# Fitting a nanobody to the G domain of Tsr1

Let's begin with a glutamate. It sat on a target loop, a negative charge among small hydrophobic residues, with a helical surface close by. The target was the Bms1-type G domain of the ribosome biogenesis protein Tsr1 from Schizosaccharomyces pombe, and the binder was a nanobody of 121 residues.

Target sequence: APKVITIVPLCNNVDSWNVLTNLLRSIDPEASLPKFDKDSISYSTTIDRFKQNLLFLLPKREFYSLIDACKVSDYVIFVLSAVQEVDEFGELIVRTTQGQGISSVLSMVHDLSEVDSLKTRNEVKKSLQSFMNFFFSDQERVFAADVSQDALNVMRALCTSHPR

Starting nanobody: EVQLLESGGGEVQPGGSLRLSCAASGFTFSSYAMHWYRQAPGKQREWVSTIFSSGSTIYASSVKGRFTISRDNAKNTLYLQMSSLRAEDTAVYYCAKDEENFGALVRPKYWGQGTLVTVKP

Structure prediction before any mutation:
């Protein structure tokens, strides 16, 4: 059976399909997804390098759609932003999923390249890690969605780790 | 009790400059990241800039290169130097602090009453 992953945007400027594209491009630089399919809520793929079938769920940013997808997922990827706040809706999603007891959480940050200084980028990642760690223990890293090596590290974790 | 009091708003022509101040009290100012937000008429409140306790700064793309956030820890005061002002910068500007000192882009819990900046067409 495939591993099921839900991508959850915590900020209103996050494009979950763009995050998925970056994850896929970490394995295959020529990967792309059509952006005009407004009804699509999932994407299946096989990652030959890791011999793993993945099913990504990308529900619309609506409470019950996100919560239901998280319930059936092996991993949840929360996506934050370096240039947009986690809003009240995003915080509600985090608190609700914490109460559900989801087993495996990864955290990513969108638009980190918009921050000019390496020192400040690290400070942003560290502060967002502190936010995620407040709700989910063992959040030692926040991975940059726009850094190829970070995206690859997330894909490796999804493919090779065992969800709880 | 946390108190944040903004000042320095006013009317300005396009291309002009203003400096906003926020007097802070009721907490150890130097230990917290501090934020500026703004709310244009009919719009949601939006993040403008953050300064960490370390002095590192981040900016919304719409203001980057035009606005400078700074702090004076001896005076418990947060500043926003605005230059090259545009009509779309017209808003009530708010000083803000979060409760847990996450510092990054998490919606703050404590807000001032705001100061109005009007950029005349």
């Amino acid at each position: 059976a495939p591993k099921v992953i839900t991508i959850v945007p915590l900020c209103n400027n996050v494009d979950s399909w763009n995050v998925l594209t970056n994850l896929l491009r970490s394995i295959d630089p020529e990967a792309s997804l059509p952006k005009f399919d407004k009804d699509s809520i999932s994407y299946s793929t096989t990652i030959d390098r890791f011999k793993q079938n993945l099913l990504f769920l990308l529900p619309k940013r609506e409470f019950y759609s996100l919560i239901d997808a998280c319930k059936v997922s092996d991993y949840v990827i929360f996506v934050l932003s370096a240039v947009q706040e986690v809003d009240e809706f995003g915080e509600l999603i985090v608190r609700t999923t914490q109460g559900q007891g989801i087993s495996s959480v990864l955290s990513m940050v969108h638009d980190l390249s918009e921050v000019d200084s390496l020192k400040t980028r690290n400070e942003v990642k560290k502060s967002l890690q502190s936010f995620m760690n407040f709700f989910f223990s063992d959040q030692e890293r926040v991975f940059a969605a726009d850094v190829s090596q970070d995206a690859l590290n997330v894909m490796r974790a999804l493919c090779t780790s065992h969800p709880r | 009790e946390v108190q944040l009091l903004e000042s320095g708003g006013g009317e300005v022509q396009p291309g002009g400059s203003l400096r906003l101040s926020c007097a802070a009290s009721g907490f150890t100012f130097s230990s917290y990241a501090m934020h500026w937000y703004r709310q244009a008429p009919g719009k949601q409140r939006e993040w403008v800039s953050t300064i960490f306790s370390s002095g590192s700064t981040i900016y919304a793309s719409s203001v980057k290169g035009r606005f400078t956030i700074s702090r004076d820890n001896a005076k418990n005061t947060l500043y926003l130097q605005m230059s090259s002002l545009r009509a779309e910068d017209t808003a009530v500007y708010y000083c803000a602090k979060d409760e847990e000192n996450f510092g990054a882009l998490v919606r703050p819990k404590y807000w001032g009453q705001g100061t109005l900046v009007t950029v005349k067409p």

Every structure and every rise or fall in binding was computed, and none was checked by experiment. Numbering runs sequentially along each chain, without an antibody scheme.

Our glutamate, Glu85, met the binder's framework Tyr37 and its CDR3 residues Leu105 and Arg107. The binder's CDR2 lay against target Thr120, Glu123 and Val124. Each step mutated the best binder so far, which we'll call the parent sequence.

## 1. Ala33Ser, Glu99Asp, Phe102Tyr, Arg107Pro

In CDR3, Phe102 rested on target Ser130, Phe131 and Phe134, while Arg107 formed a salt bridge with Glu85 and a backbone hydrogen bond with Val86. The binder's Ala33 and Glu99 had no steady partners.

Computed binding stayed about level, and the parent sequence was kept. Tyr102 added a backbone bond to target Ser127, while Pro107, lacking both charge and an amide hydrogen, merely leaned on Val86. Gains and losses may have cancelled.

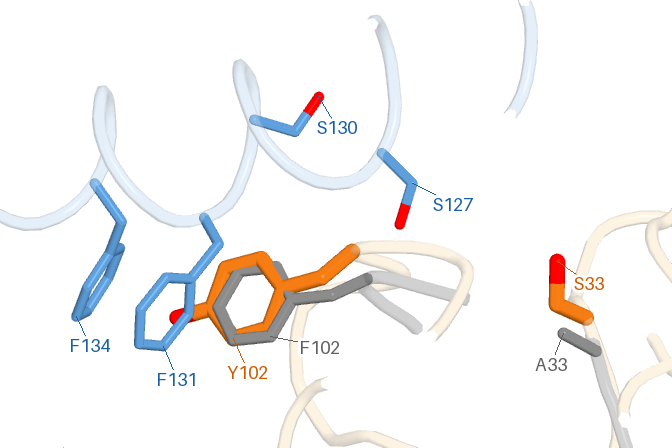
Phe102Tyr and Ala33Ser, with old side chains gray, new ones orange, and target Ser127, Ser130, Phe131 and Phe134 blue. These views use one predicted model apiece and draw its polar contacts as dashes; the description keeps to bonds found in a majority of the models.

## 2. Phe52Trp, Glu100Ser, Ala104Leu, Leu105Val

CDR2's Phe52 covered target Glu123 and Val124. In CDR3, Glu100 touched target Phe134, Ala104 faced helical Ser127 and Leu128, and Leu105 lay along the target loop from Ala82 to Val86.

The calculation slightly favored this set, which became the parent sequence. Trp52 added a hydrogen bond to target Ser127, something a phenyl ring cannot offer, and Ser100 lost contact. Notice how the two neighbors traded places: Leu104 took target Val83, Gln84 and Glu85, while Val105 faced Ser127, Leu128 and Phe131 and kept the backbone bond to Val86. This arrangement may have fitted both surfaces better, though no mutation was isolated.

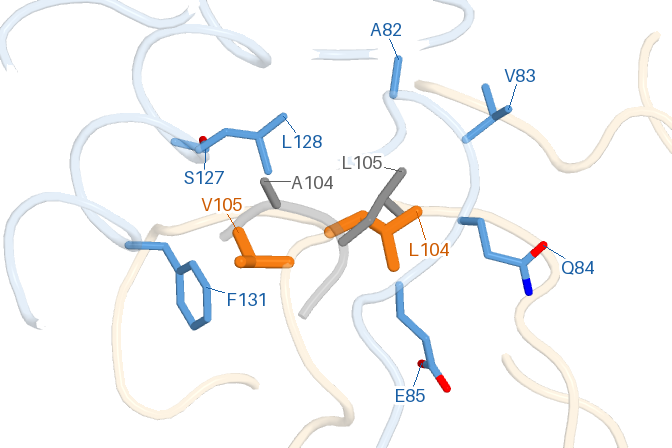
Leu105Val and Ala104Leu with target Ala82 through Glu85, Ser127, Leu128 and Phe131.

## 3. Leu104Ala, Val105Leu, Arg107Pro

Leu104, on the target loop, and Val105, on the helix, reverted, and proline replaced the arginine paired with target Glu85.

Computed binding fell sharply, so the parent sequence stayed. No reliable pose emerged, but removing loop packing and the salt bridge together plausibly left CDR3 poorly anchored.

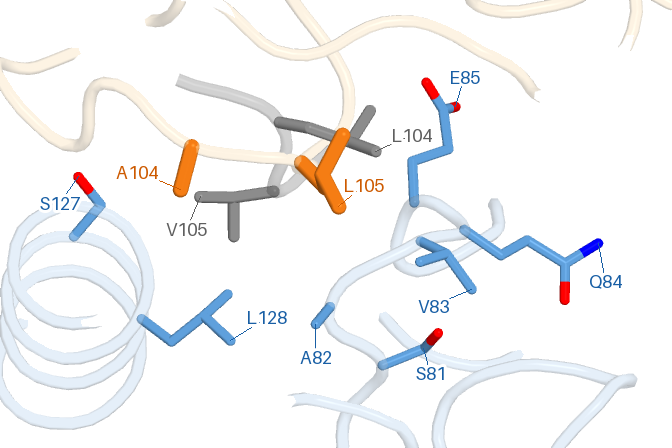
Val105Leu and Leu104Ala with target Ser81 through Glu85, Ser127 and Leu128.

## 4. Ser56Tyr, Tyr59Asn

Over in CDR2, Ser56 touched target Thr120 and hydrogen-bonded to Glu123, while Tyr59 only grazed target Val83.

The pair was computed to be very unfavorable and was dropped. The binder could not be placed with confidence. Perhaps tyrosine crowded the helix, or the binder needed Tyr59 for its own structure.

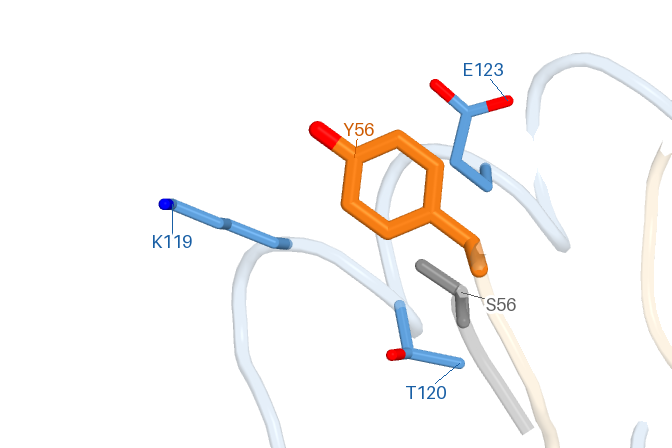
Ser56Tyr beside target Lys119, Thr120 and Glu123.

## 5. Thr57His, Gly103Tyr, Leu104Lys

Thr57 and Gly103 brushed target Thr120 and Ser127, respectively, and Leu104 covered target Val83 through Glu85.

The modelled interaction got much weaker, and nothing was kept. Yet Tyr103 reached target Ala82, Val124, Ser127 and Leu128, and Lys104 still lay along the loop. Val105, however, lost its backbone bond to target Val86, suggesting that the added contacts came at the cost of CDR3's alignment.

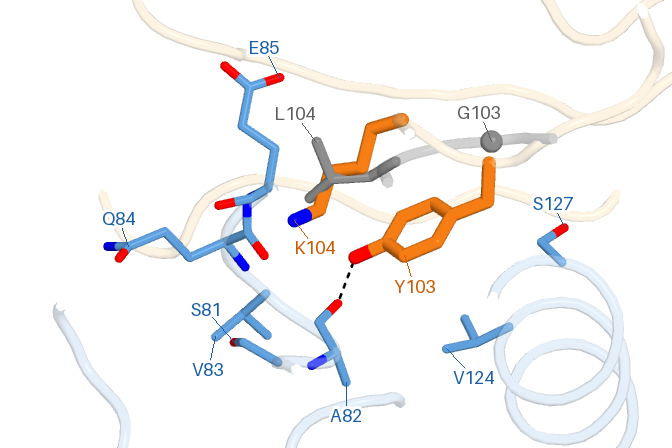
Leu104Lys and Gly103Tyr with target Ser81 through Glu85, Val124 and Ser127.

## 6. Ser31Asp, Glu99Lys, Phe102Gly

Phe102 now rested on target Ser130, with its backbone bonded to Ser127. Neither Ser31 in CDR1 nor Glu99 in CDR3 had a lasting contact.

Computed binding went up, and all three mutations entered the parent sequence. Gly102 hardly met the target, but neighboring Gly103 took over the bond to Ser127. A more flexible turn may have let CDR3 settle, although the charge changes could also have contributed.

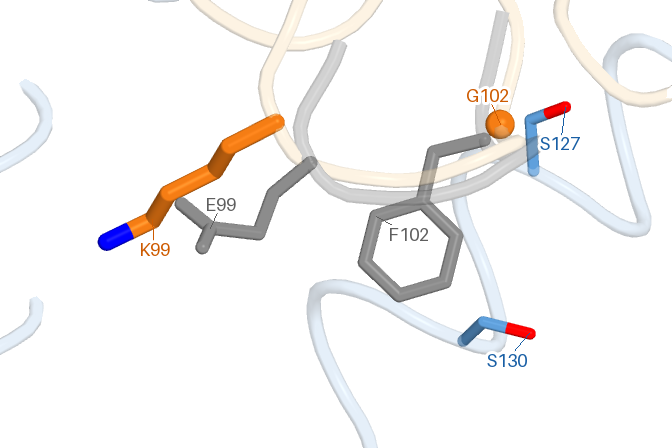
Phe102Gly and Glu99Lys with target Ser127 and Ser130.

## 7. Ala33Ser, Lys109His

Neither Ala33 in CDR1 nor Lys109 in CDR3 was in steady contact with the target.

The calculation was essentially indifferent, so the parent sequence stood. Both new residues stayed off the interface, which probably explains it, though binder Ser56 regained its hydrogen bond to target Glu123.

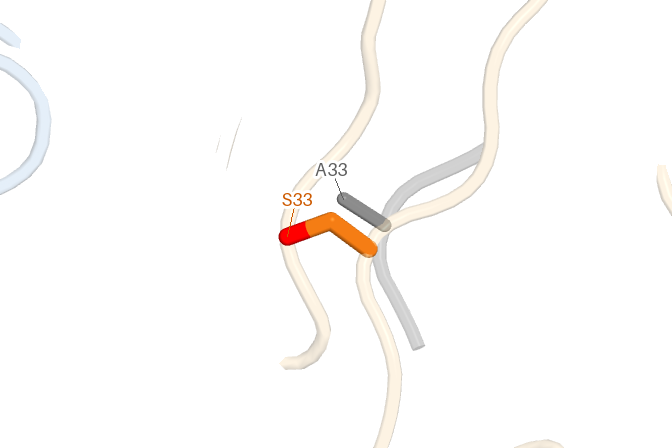
Ala33Ser, with no target residue near enough to draw.

## 8. Lys99Asp, Leu104Ala, Val105Leu, Arg107Gly

Leu104 held the target loop, Val105 the helix, and Arg107 the charge of target Glu85. Lys99 had no regular partner.

This set was strongly disfavored by the calculation and discarded. There was no trustworthy pose to inspect, but as in step 3, stripping side chains from around target Glu85 was a likely cause.

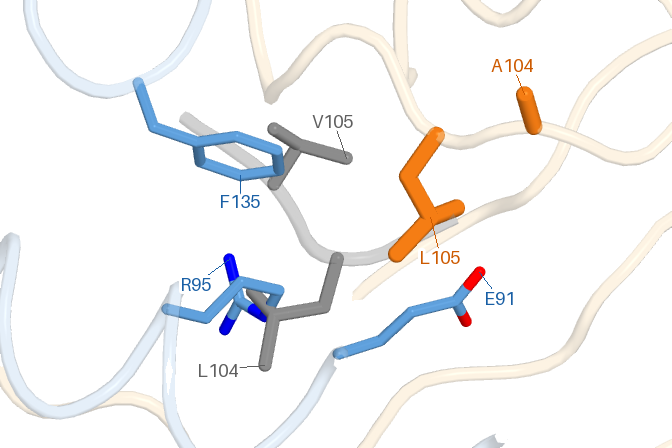
Val105Leu and Leu104Ala with target Glu91, Arg95 and Phe135.

## 9. Trp52Lys, Ile58Thr, Leu104Arg

Here hydrophobic residues turned polar: Trp52 on target Glu123 and Val124, Ile58 on target Val115, and Leu104 on the target loop.

Computed binding dropped steeply, leaving the parent sequence in place and the pose uncertain. You might expect positive charges to suit the nearby glutamates, but these positions also faced valines, which probably preferred nonpolar cover.

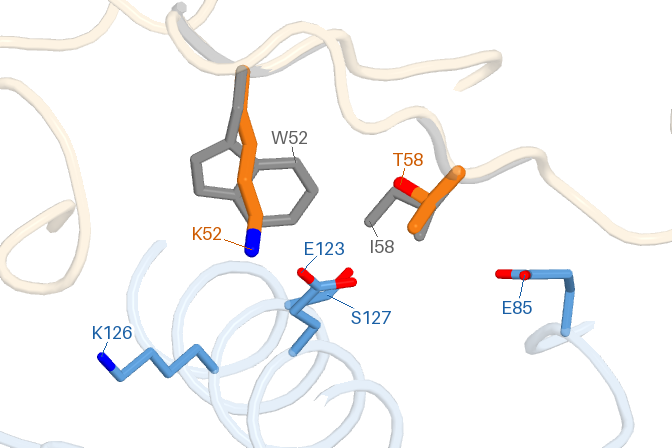
Trp52Lys and Ile58Thr with target Glu85, Glu123, Lys126 and Ser127.

## 10. Ser56Arg, Ile58Leu, Gly103His, Val105Tyr

Ser56 and Ile58 touched target Thr120 and Val115. Gly103 bonded to target Ser127, and Val105 nestled against Ser127, Leu128 and Phe131.

The modelled interaction became far weaker, and the set was dropped. No dependable structure resulted. Three compact residues had grown considerably, so crowding against the helix was a reasonable suspicion.

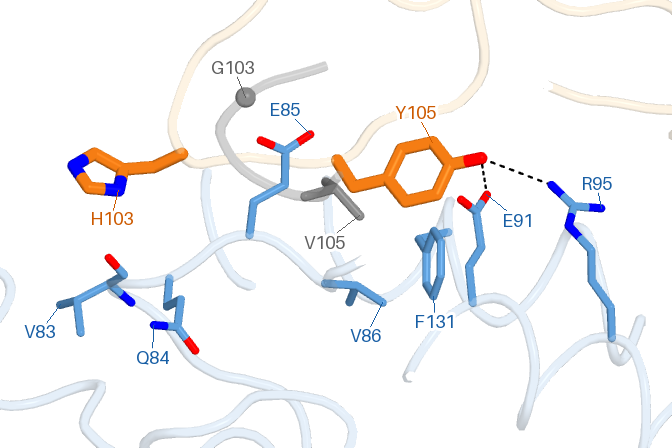
Val105Tyr and Gly103His with target Val83 through Val86, Glu91, Arg95 and Phe131.

## 11. Gly103Ser, Leu104Val, Val105Ile, Arg107Phe

All four sat in CDR3, with Gly103 and Val105 at target Ser127, and Leu104 and Arg107 at target Glu85.

The combination was computed to be highly unfavorable and was not kept. Its geometry remained unresolved. Phenylalanine could not replace the salt bridge, and the altered branching may have spoiled the packing.

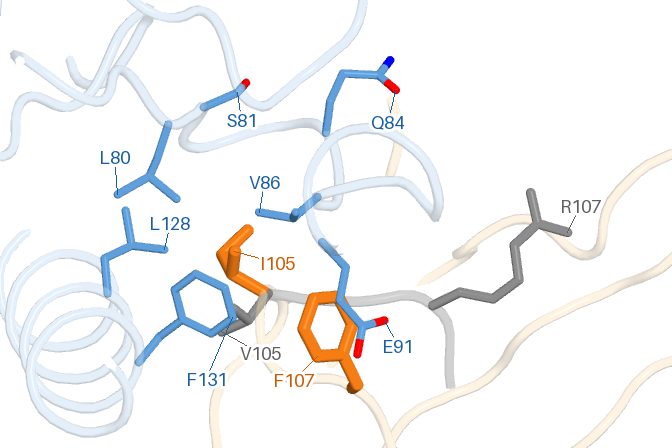
Val105Ile and Arg107Phe with target Gln84, Val86, Glu91, Leu128 and Phe131.

## 12. Trp52Ser, Gly103Gln, Leu104His, Arg107His

Trp52 and Gly103 both hydrogen-bonded to target Ser127, while Leu104 and Arg107 lay against target Glu85.

Computed binding went far down, and the parent sequence remained. With no convincing pose, we can only infer that the binder's hold on helix and loop suffered together.

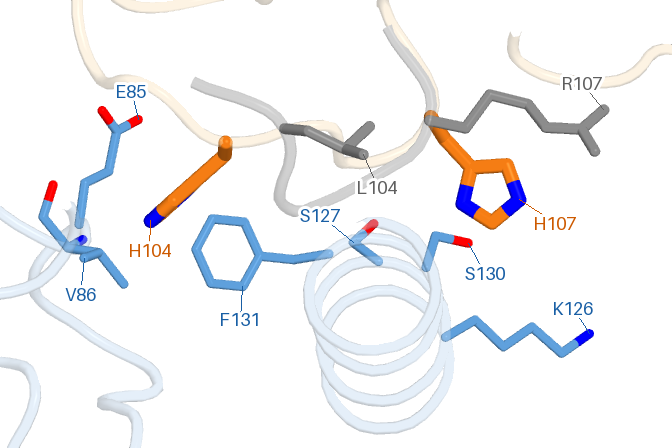
Leu104His and Arg107His with target Glu85, Val86, Ser127 and Phe131.

## 13. Asn101Arg, Lys109His

This step changed two CDR3 residues, neither of which steadily touched the target.

The calculation strongly disfavored the pair, and it was set aside. Arg101 found a hydrogen bond to target Ser130, but Leu104 slipped off target Val83 and Gln84, and framework Lys64 lost its salt bridge to target Asp116. Those indirect losses may have outweighed the gains.

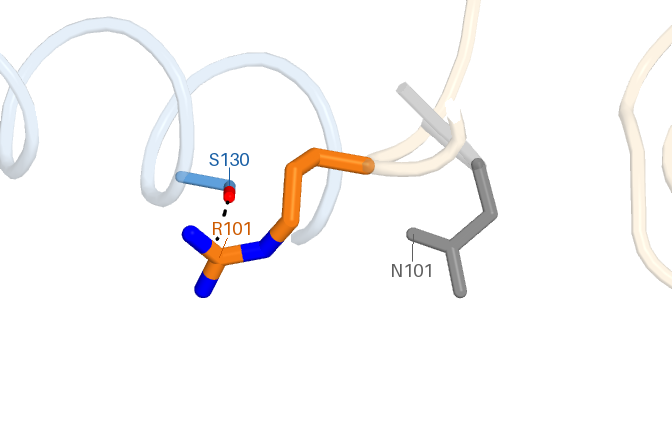
Asn101Arg beside target Ser130.

## 14. Trp52Phe, Ile58Leu, Val105Ile

Each mutation preserved hydrophobic character. Trp52 had bonded to target Ser127, Ile58 touched target Val115, and Val105 linked target Val86 with the helix.

The modelled interaction weakened greatly, so none was carried forward. The pose was too uncertain to read. Phenylalanine lacked tryptophan's hydrogen-bond donor, and exact shape probably mattered as well.

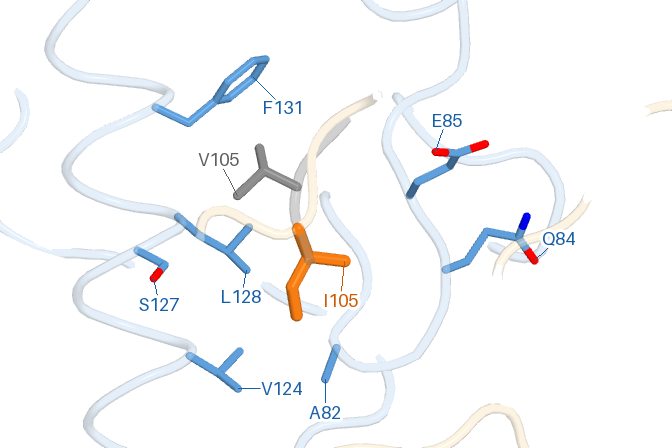
Val105Ile with target Ala82, Gln84, Glu85, Ser127, Leu128 and Phe131.

## 15. Trp52Phe, Ser56Gly, Leu104Val, Arg107Ile

Trp52 and Ser56 lined the target helix between Thr120 and Ser127, and Leu104 and Arg107 flanked target Glu85.

These mutations were computed to be very unfavorable and were discarded. The binder shifted: Val104 moved to target Glu91, which Ile107 only skimmed, and the backbone bonds to target Val86 and Ser127 disappeared. Losing the grip around Glu85 may have let CDR3 slide.

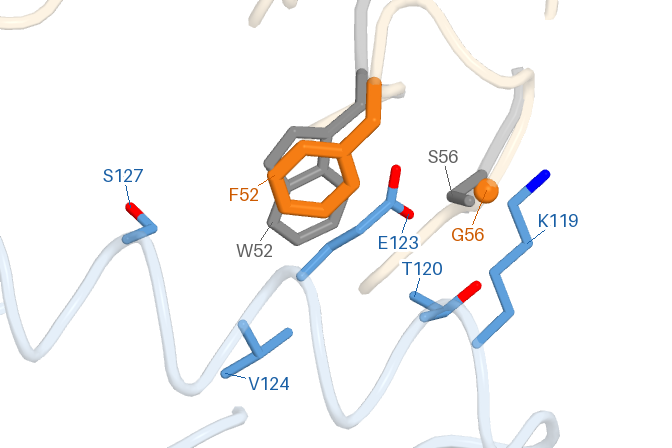
Trp52Phe and Ser56Gly with target Lys119, Thr120, Glu123, Val124 and Ser127.

## 16. Trp52Phe, Leu104Ala, Val105Leu, Arg107Pro

Trp52 and Val105 on the target helix, and Leu104 on its loop, returned to their starting identities, while proline replaced the arginine at target Glu85.

Computed binding went down, and the parent sequence held. Ala104 bonded to target Ser127 through its backbone and Leu105 touched target Ala82, echoing the starting arrangement. The backbone bond from Leu105 to target Val86 survived, perhaps limiting the damage.

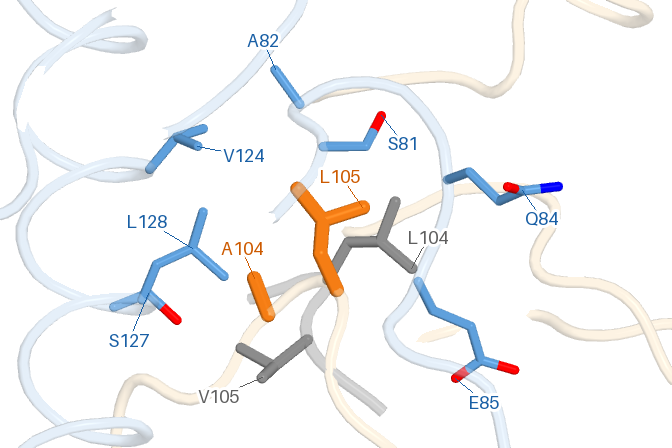
Val105Leu and Leu104Ala with target Ala82, Gln84, Glu85, Ser127 and Leu128.

## 17. Gly103Tyr, Leu104Thr, Arg107Tyr

Gly103 supplied a backbone bond to target Ser127, Leu104 covered the target loop, and Arg107 paired with its Glu85.

The calculation heavily disfavored this variant, which was dropped without a clear pose. Lost charge pairing, reduced hydrophobic cover and a bulkier turn could each have contributed.

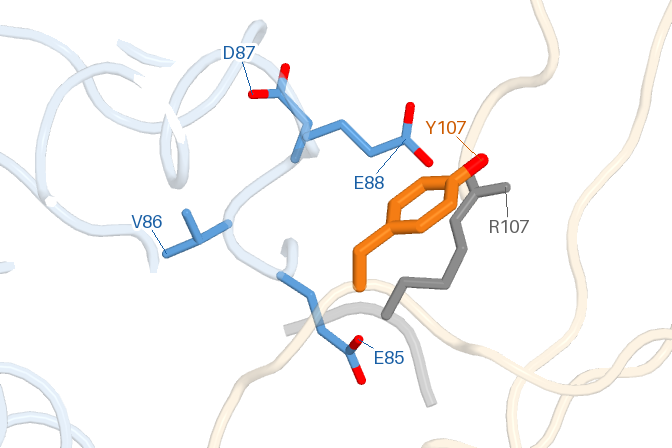
Arg107Tyr with target Glu85, Val86, Asp87 and Glu88.

## 18. Ala33Ser, Asn101Arg

We have met both mutations before, in other company. Neither Ala33 nor Asn101 had a steady target partner.

The modelled interaction got stronger, and this became the parent sequence. Neither new residue made lasting contact, but Arg107 recovered its backbone bond to target Val86, possibly through a change in CDR3's shape. The contacts did not explain why Asn101Arg fared so differently alongside Lys109His.

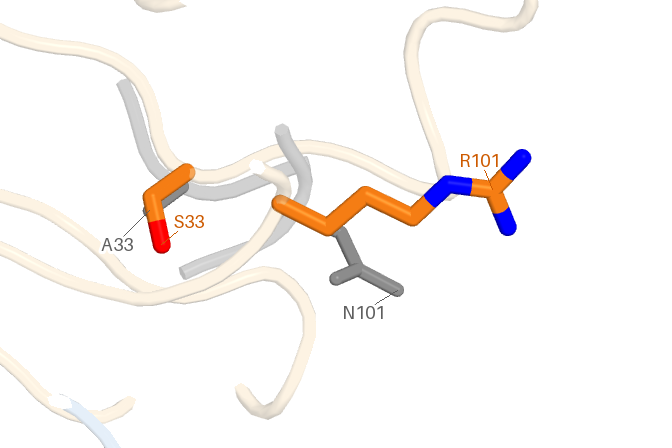
Ala33Ser and Asn101Arg, with no target residue close enough to show.

## 19. Trp52Phe, Asp98Ser, Leu104Val

Trp52 now hydrogen-bonded to both target Glu123 and Ser127, Leu104 still covered the target loop, and Asp98 had no stable contact.

Computed binding fell a long way, and the parent sequence was retained. The pose was unreliable. Smaller side chains may have loosened both patches, or Asp98 may have supported CDR3 internally.

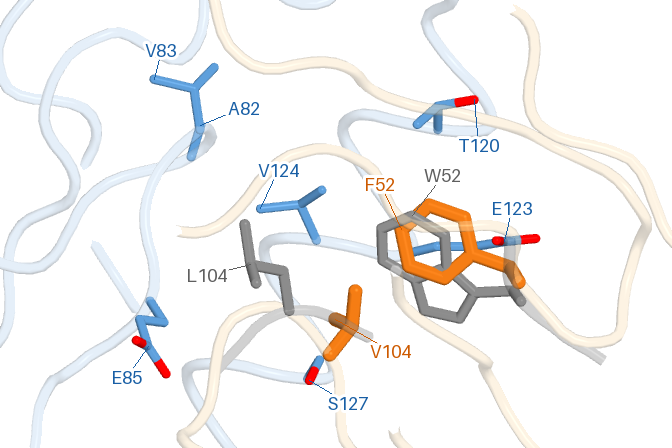
Leu104Val and Trp52Phe with target Val83, Glu85, Glu123, Val124 and Ser127.

## What the predictions favored

The best design came from step 18 and included the mutations of steps 2 and 6. Its computed binding was far better than the starting nanobody's, and its interface was confidently predicted.

Final nanobody: EVQLLESGGGEVQPGGSLRLSCAASGFTFSDYSMHWYRQAPGKQREWVSTIWSSGSTIYASSVKGRFTISRDNAKNTLYLQMSSLRAEDTAVYYCAKDKSRGGLVVRPKYWGQGTLVTVKP

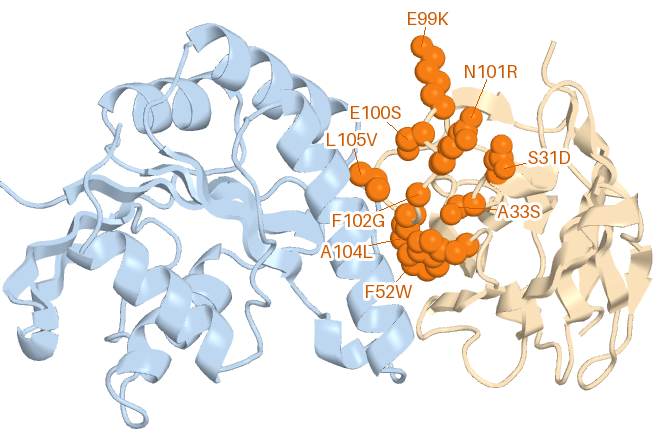
The whole final complex, with the target pale blue, the binder pale orange, and side chains that differ from the start as orange spheres.

So what did this target want? Remember that mutations came in groups, so individual preferences are inferences. Around target Glu85, the predictions favored a leucine at binder position 104 to cover the loop and an arginine at 107 to pair with the charge. Between them, compact Val105 fitted against target Leu128 and Phe131, and Val106 met target Glu91 and Phe131. The backbones of 105 and 107 both bonded to target Val86.

Along the helix, they favored tryptophan at 52, which combined packing with hydrogen bonding, along with small serines at 54 and 56 and glycines at 102 and 103. The binder's Tyr37, Trp47, Ile58 and Lys64 completed the interface at target Glu85, Val83, Val115 and Glu114, respectively.

The predictions disfavored combinations that added bulk at 56, 103 or 105, shortened Leu104 or made it polar, or replaced Trp52. Once Leu104 and Val105 were in place, every set that removed Arg107 was disfavored too.